# Antibody substitutions at the surface of UPF0125 protein WQ53_15140

The binder, an antibody Fv, covers a surface of UPF0125 protein WQ53_15140 formed by several strands and their neighbouring loops. Hydrophobic side chains lie there among acidic and basic ones. All structures and binding outcomes described here come from computation, and none is an experimental measurement.

Target sequence: MNALRVQVVLAWPHRFLERDLVLEEGATVADAVRQAALGHADEIAGYAVFGIAAEPSTPLRDGDRVELLRPLQADPKDARRRRAQRQRGG

Starting design: VH: QVQLQQSGAELVKPGASVKLSCTPSGFTHGGNSIQWVKQRPEQGLEWIGRIIPHLGATKYDPKFQGKATITADTSSNTAYLQLSSLTSEDTAVYYCASEGGKRGHNRGIDYWGQGTTVTVSS VL: DIEMTQSPSSLGVSVGEKVTMSCKSSQNLLDSLVNTMRLAWYQQKPGQSPKLLIYWASTRLSGVPDRFTGTGSGTDFTLTISSVKAEDLAVYYCQQSLEYPLTFGAGTKLELK

Modelled complex:
Amino acid sequence: MNALRVQVVLAWPHRFLERDLVLEEGATVADAVRQAALGHADEIAGYAVFGIAAEPSTPLRDGDRVELLRPLQADPKDARRRRAQRQRGG
Amino acid sequence: QVQLQQSGAELVKPGASVKLSCTPSGFTHGGNSIQWVKQRPEQGLEWIGRIIPHLGATKYDPKFQGKATITADTSSNTAYLQLSSLTSEDTAVYYCASEGGKRGHNRGIDYWGQGTTVTVSS
Amino acid sequence: DIEMTQSPSSLGVSVGEKVTMSCKSSQNLLDSLVNTMRLAWYQQKPGQSPKLLIYWASTRLSGVPDRFTGTGSGTDFTLTISSVKAEDLAVYYCQQSLEYPLTFGAGTKLELK
């Protein structure tokens, strides 16, 4: 069987989006993110798989949950940097 | 050995609050979802809600909004269920449970704690 | 909310008998994105926590005896025990995981006759 069943999750303090996907064997975090198409790309600061930090190139295994990580909105350092805007413009 | 260790039995008065704990151990990954399930005597299973501890993401059955509060401590990986304004209807066994021994979402809840009995005495 | 209806509420059996029990959902449980039925079966023996038996309607969890078979699709599901053993006396619950809140059926109690 060459298909992977994965889930992509994007969470906020009071709600979350989740989407289950079927991907081909060899798929990566980047593939899952693209196929999930949850939007909110400008809010995503990182990735994890079951709570372990991951990169877009990280290969996935059947049953993985990819977690899209947002930056801290109330972080005082982020507040100062938000006025500069360039650090978040990635 | 994957285990979910729950706190001990509680005997409480009506109107009080109680906070139950659930500590996972032996899981091979850190992103487990913890579910809470209620079972009254002679009754079936009722899903209360769930939390993904490291994300802080919660979901509740609307019937338990205002009654139940699910939280987690990421440093200890412990999940909590707080029940407020207790009545005799809250007398039940409360299970924590997880799909954490298997990869994948919605493959069923394959690990269950031993249950915590809460008795609300009038 | 997706309502789950189990029947019968209890069932008397002798060791060695074949038994079936029904679970019906108020909505189709097919998750079309991943082409799976979001239906699970649990066994709860007296004084014990529930145990997962079957997920995705028909997939047996590793270690569950072959005598347990889940069938069905859409809104109608069946759990079959091909030859009941004394250790199978329990309450059996179905559960949907398609939509929140997750919901269980009221259970079917399997009793020795």

HC and LC mark the binder's heavy and light chains, each numbered sequentially rather than by an antibody scheme. In the starting model, CDR-H1 meets target F50, CDR-H2 spans target F16, E18, R65 and E67, and CDR-H3 reaches the loop around target G63. The light chain covers target R5 and the strand from F16 to V22. Each candidate is built from and compared with the reference, the best design up to that point.

## Charged contacts and the F50 loop

The first candidate combines HC R103T with HC R107Y and is inferior by the score. In the reference, HC R103 packs against target G63 and forms a salt bridge with D64, although it lies near the like-charged R61. HC R107 pairs with target D62. Neither replacement can form a salt bridge, and the model cannot place the candidate reliably. The loss cannot be divided between the substitutions, and both are dropped.

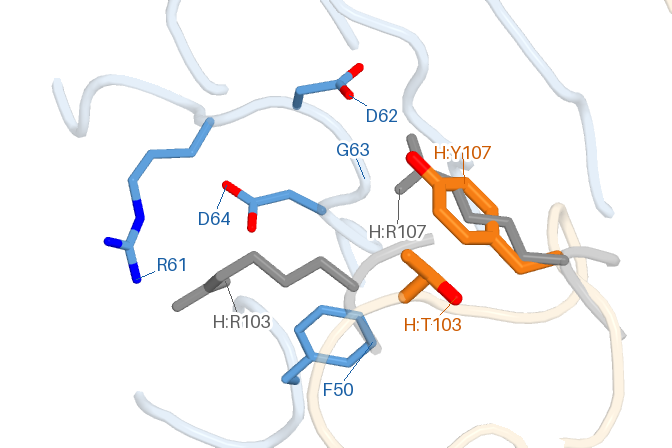
HC R103T and HC R107Y are laid onto the earlier pose near target R61, D62 and D64, with old side chains in gray, new ones in orange and target residues in blue. Throughout, dashed lines are the polar contacts of just the one model drawn; the text counts only contacts that most of the models share.

HC H29Q together with HC N32Q leaves the score essentially unchanged. HC H29 packs on target F50, whereas the glutamine only grazes target F50 and I52. At HC 32, either amide makes only marginal contact with target R65. A histidine ring at HC 29 thus appears dispensable in this combination, and the starting design remains the reference.

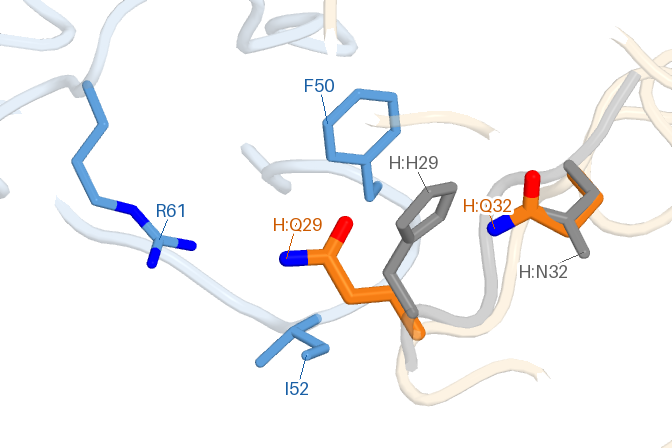
HC H29Q and HC N32Q are shown with target F50, I52 and R61, the old binder laid onto the new pose.

Pairing HC R50M with LC R38Y gives a candidate that is superior by the score. HC 50 exchanges a salt bridge with target E18 for packing on F16. LC 38 exchanges a salt bridge with target D20 for hydrogen bonds to both R5 and D20. HC H105 also gains packing on target D20, and LC V34 on target R5.

Methionine offers a flexible, nonpolar partner for an aromatic ring. A tyrosine hydroxyl can both donate and accept hydrogen bonds, which suits neighbours of opposite charge. This comparison does not separate the two effects, and both substitutions enter the reference.

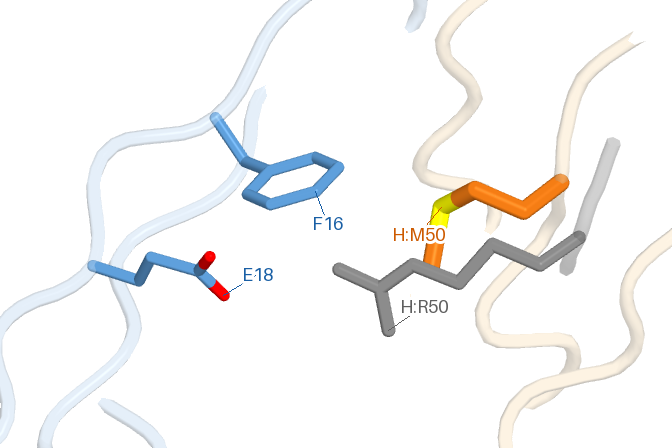
HC R50M is shown with target F16 and E18.

## CDR-H3 and the neighbouring CDR-H2 contacts

HC R107Y on its own is markedly inferior by the score. The arginine makes only slight contact with target D62 in this reference, yet the tyrosine candidate has no dependable pose. So marginal a contact does not explain the size of the loss, and the arginine stays.

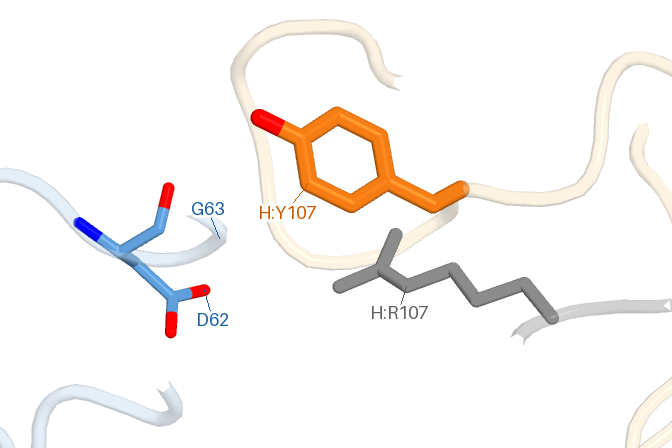
HC R107Y is laid onto the earlier pose beside target D62 and G63.

With HC L55T, the candidate is inferior by a wide margin. The leucine packs on target A11 and E67, while the threonine candidate cannot be positioned with confidence. Threonine is shorter and more polar, and probably cannot cover the same surface. The leucine is retained.

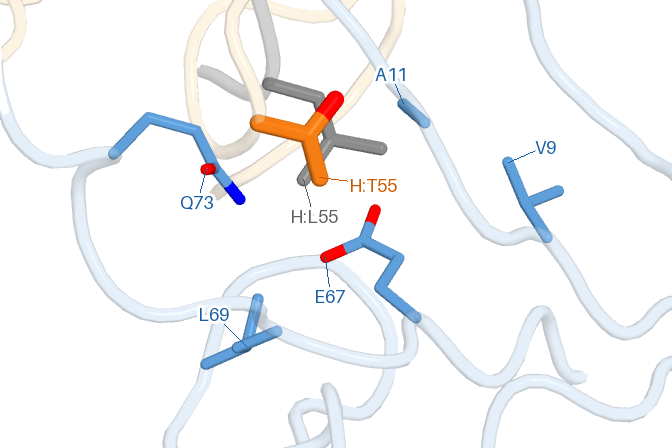
HC L55T is shown with target V9, A11, E67, L69 and Q73.

The combination of HC I52W and HC R107Y is about level with the reference by the score. The isoleucine packs on target R65, and the larger tryptophan extends this to V9 and F16. The tyrosine packs on target R5 in place of the arginine's slight contact with D62. Elsewhere, HC E99 gains a salt bridge with target R65, HC G31 loses its backbone hydrogen bond to target F50, and HC R103 moves away from target R61.

Because HC R107Y alone is so costly on the same reference, the tryptophan appears to compensate, perhaps through its broader packing. It is not tested alone, and neither substitution is kept.

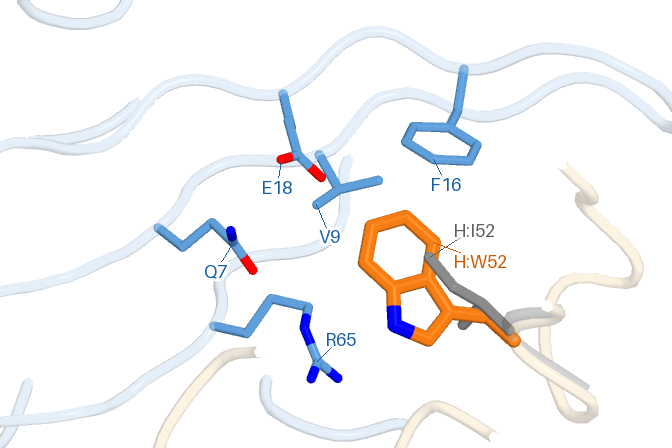
HC I52W is shown with target V9, F16 and R65, the old binder laid onto the new pose.

HC R103L proves superior by the score. The arginine packs on target R61 and G63 and pairs with D64, but holds its positive charge close to that of R61. The leucine has no persistent target contact. HC H105 gains a hydrogen bond to target Q7 and a backbone hydrogen bond to G63, while HC G104 loses its own bond to that glycine. The packing of HC H105 on target D20 and of LC V34 on target R5 also disappears.

Relief of charge repulsion or a resettling of CDR-H3 may explain the gain. The earlier threonine also removed this charge, but came with HC R107Y, which could have masked a benefit. HC R103L joins the reference.

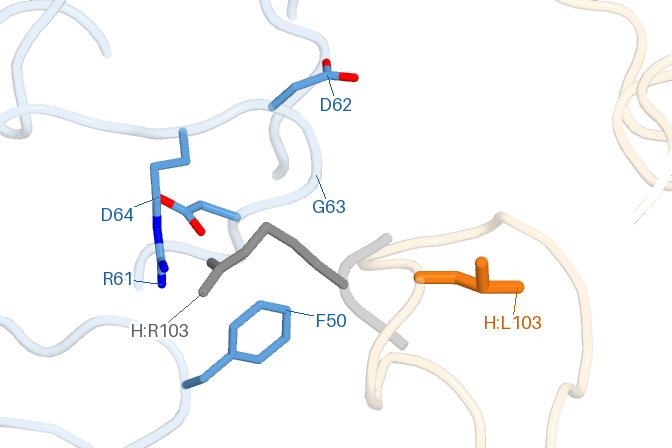
HC R103L is shown with target R61, G63 and D64.

A candidate carrying HC S33D and HC M50R is far inferior by the score. The serine only brushes target R65, and the aspartate forms no lasting contact despite its complementary charge. HC 50 regains the salt bridge with target E18 and gives up packing on F16. Either change could be responsible, and both are discarded.

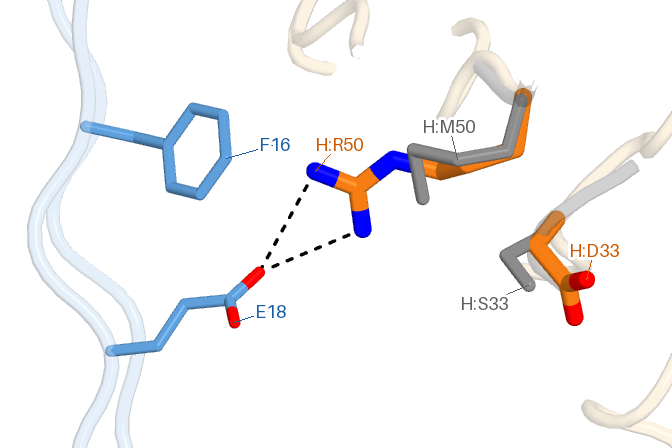
HC M50R and HC S33D are shown with target F16 and E18, the old binder laid onto the new pose.

## Around target F50, R65 and E67

HC G31A with LC L102F yields a superior candidate by the score. The alanine preserves the glycine's backbone hydrogen bond to target R65 and adds packing on F50, a plausible use of a methyl group beside an aromatic ring. Neither leucine nor phenylalanine at LC 102 has a stable target contact.

CDR-H3 adjusts as well. HC H105 gains packing on target V6 and G63, loses its hydrogen bond to Q7, and bonds to the G63 backbone through its side chain instead of its main chain. HC R107 loses a salt bridge with target D62, present in the reference. The alanine is the more visible change, but an indirect effect of the phenylalanine cannot be excluded. Both are carried forward.

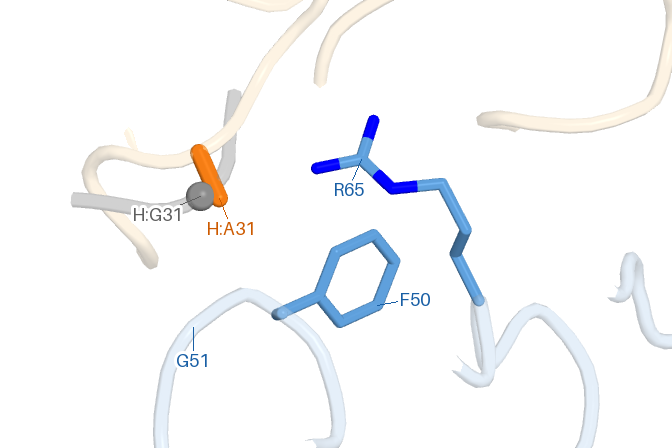
HC G31A is shown with target F50, G51 and R65.

By the score, HC H54N is superior to the reference. The histidine packs on target G51 and E67 and hydrogen-bonds to E67. The asparagine gives up that packing but hydrogen-bonds to both R65 and E67. Its compact amide carries an acceptor and a donor, which likely suits this pair of opposite charges. The substitution is adopted.

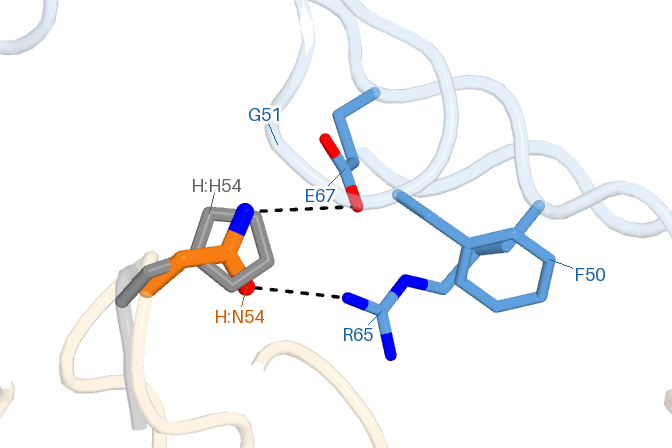
HC H54N is shown with target G51, R65 and E67.

## The strand surface and its edges

The single substitution HC M50R is strongly inferior by the score. The salt bridge with target E18 again replaces packing on F16, and the pose shifts. HC I52 also loses target F16, and HC A31 loses both its packing on target F50 and its backbone hydrogen bond to R65.

This candidate isolates the preference for methionine over arginine and agrees with both paired changes at HC 50. A long, charged side chain apparently disturbs the packing around target F16 more than its salt bridge repays. Methionine stays.

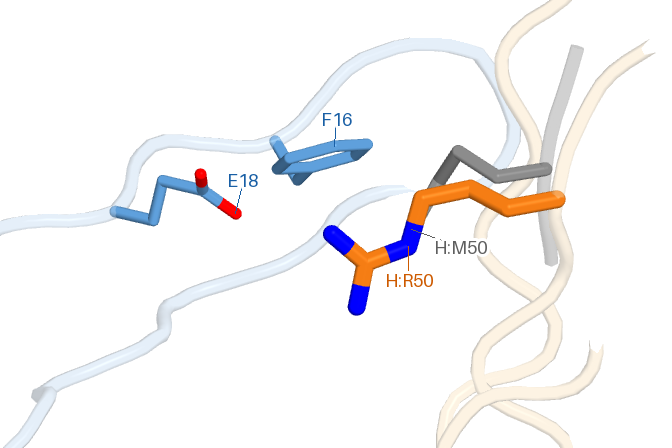
HC M50R is shown with target F16 and E18.

Together, HC L55F and LC V34Y are much inferior by the score. The phenylalanine keeps the leucine's packing on target V9, A11 and E67, and adds L10, L69 and a backbone hydrogen bond to Q73. The tyrosine keeps the valine's packing on target R5, D20, L21 and V22, and adds hydrogen bonds to the backbone of V6 and L21.

The pose shifts, however. HC N54 loses its hydrogen bonds to target R65 and E67, HC I52 moves from target F16 to R65, and LC L33 gains packing on target D20 and L21. The larger rings may gain local contacts at the expense of the overall fit, although neither can be blamed individually. Both are dropped.

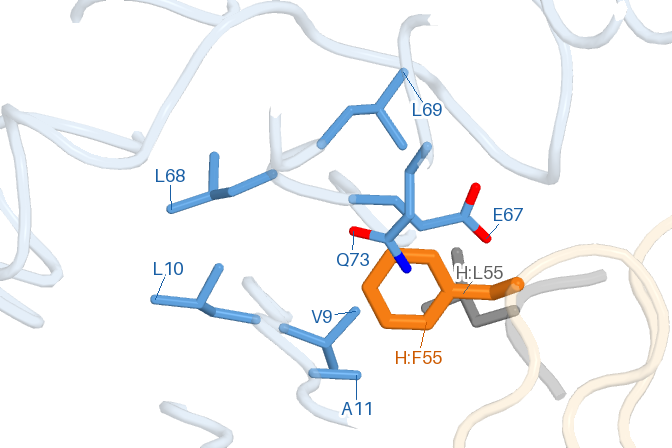
HC L55F is shown with target V9, L10, A11, E67, L69 and Q73.

For HC H29S, the result is far inferior by the score. The histidine packs on target F50, while the serine has no sustained contact. Glutamine, tolerated in an earlier pair, still grazed that ring, so reach may matter more here than aromatic character. The histidine remains.

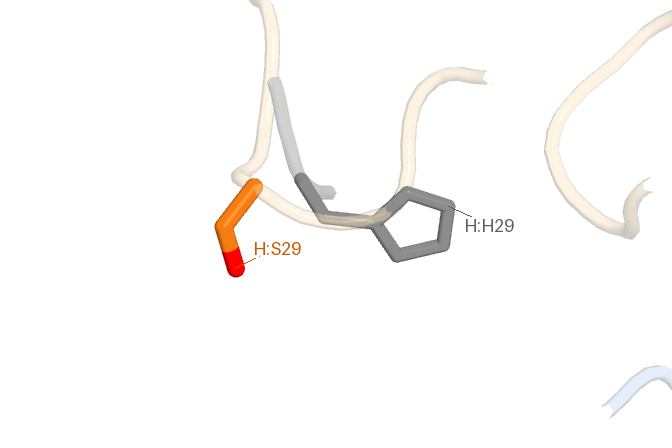
HC H29S is shown with the old binder laid onto the new pose and no target residue near enough to draw.

LC T36V comes out inferior by the score. The threonine hydrogen-bonds to target R5, which the valine only skims. HC A31 also loses its contacts with target F50 and R65, while HC N32 gains a backbone hydrogen bond to R65. Since threonine and valine are similar in shape, the missing hydroxyl is the likely cause. Threonine is kept.

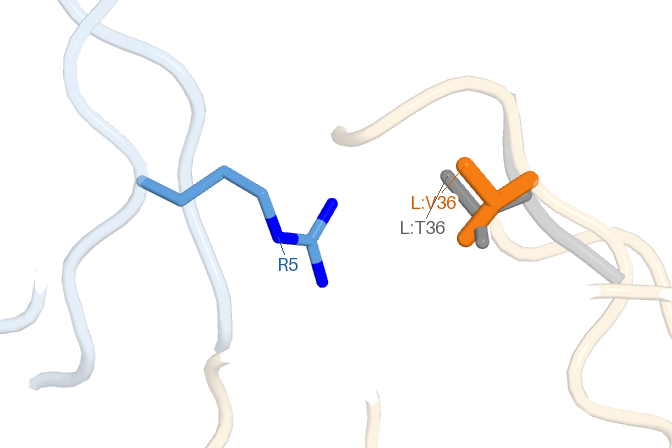
LC T36V is shown with target R5.

HC A57I makes the candidate substantially inferior by the score. The isoleucine maintains the alanine's packing on target F16 and adds A11. However, HC M50 and HC I52 both lose target F16, and LC Y38 loses its hydrogen bond to target R5. The extra bulk probably holds the neighbouring side chains away from the ring, and the reference is unchanged.

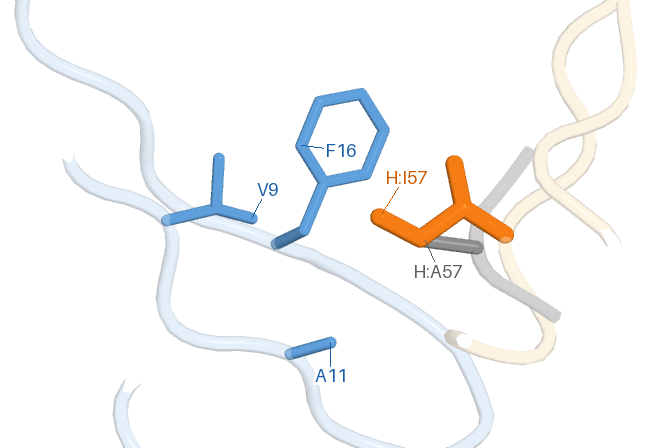
HC A57I is shown with target V9, A11 and F16.

## The resulting interface

The best design carries HC G31A, R50M, H54N and R103L, with LC R38Y and L102F. It is far superior to the starting design by the score, and its predicted interface is of moderate confidence.

Final design: VH: QVQLQQSGAELVKPGASVKLSCTPSGFTHGANSIQWVKQRPEQGLEWIGMIIPNLGATKYDPKFQGKATITADTSSNTAYLQLSSLTSEDTAVYYCASEGGKLGHNRGIDYWGQGTTVTVSS VL: DIEMTQSPSSLGVSVGEKVTMSCKSSQNLLDSLVNTMYLAWYQQKPGQSPKLLIYWASTRLSGVPDRFTGTGSGTDFTLTISSVKAEDLAVYYCQQSLEYPFTFGAGTKLELK

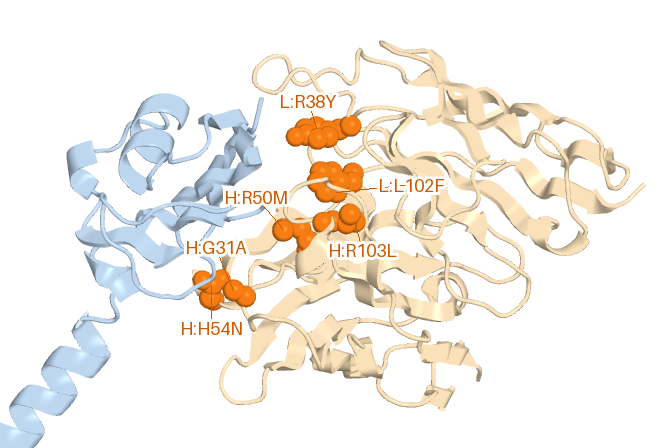
The final complex is shown with the target in pale blue, the binder in pale orange and side chains that differ from the start as orange spheres.

The predictions favor closely fitted packing around target F16, supplied by HC M50, I52, A57 and K59 and by LC Y100. HC 50 prefers methionine to arginine, and HC 57 appears to need a small side chain. Leucine suits HC 55, over target V9, A11 and E67. At target F50, the favored arrangement has a side chain with enough reach at HC 29, alongside HC A31.

The target's charged sites largely favor neutral hydrogen-bonding partners: HC N54 for target R65 and E67, LC Y38 for target R5 and D20, and LC T36 for target R5. In CDR-H3, HC H105 packs on the target and bonds to its backbone from G63 to R65. HC R107 pairs with target E18 and D20 in the final model, while HC 103, near target R61, does better as leucine than as arginine.

The predictions disfavor arginine at HC 50, serine at HC 29, threonine at HC 55, isoleucine at HC 57, valine at LC 36 and an unaccompanied tyrosine at HC 107. They also argue against enlarging HC 55 and LC 34 together. On this surface, an added salt bridge or extra packing is not expected to improve binding if it displaces the surrounding contacts.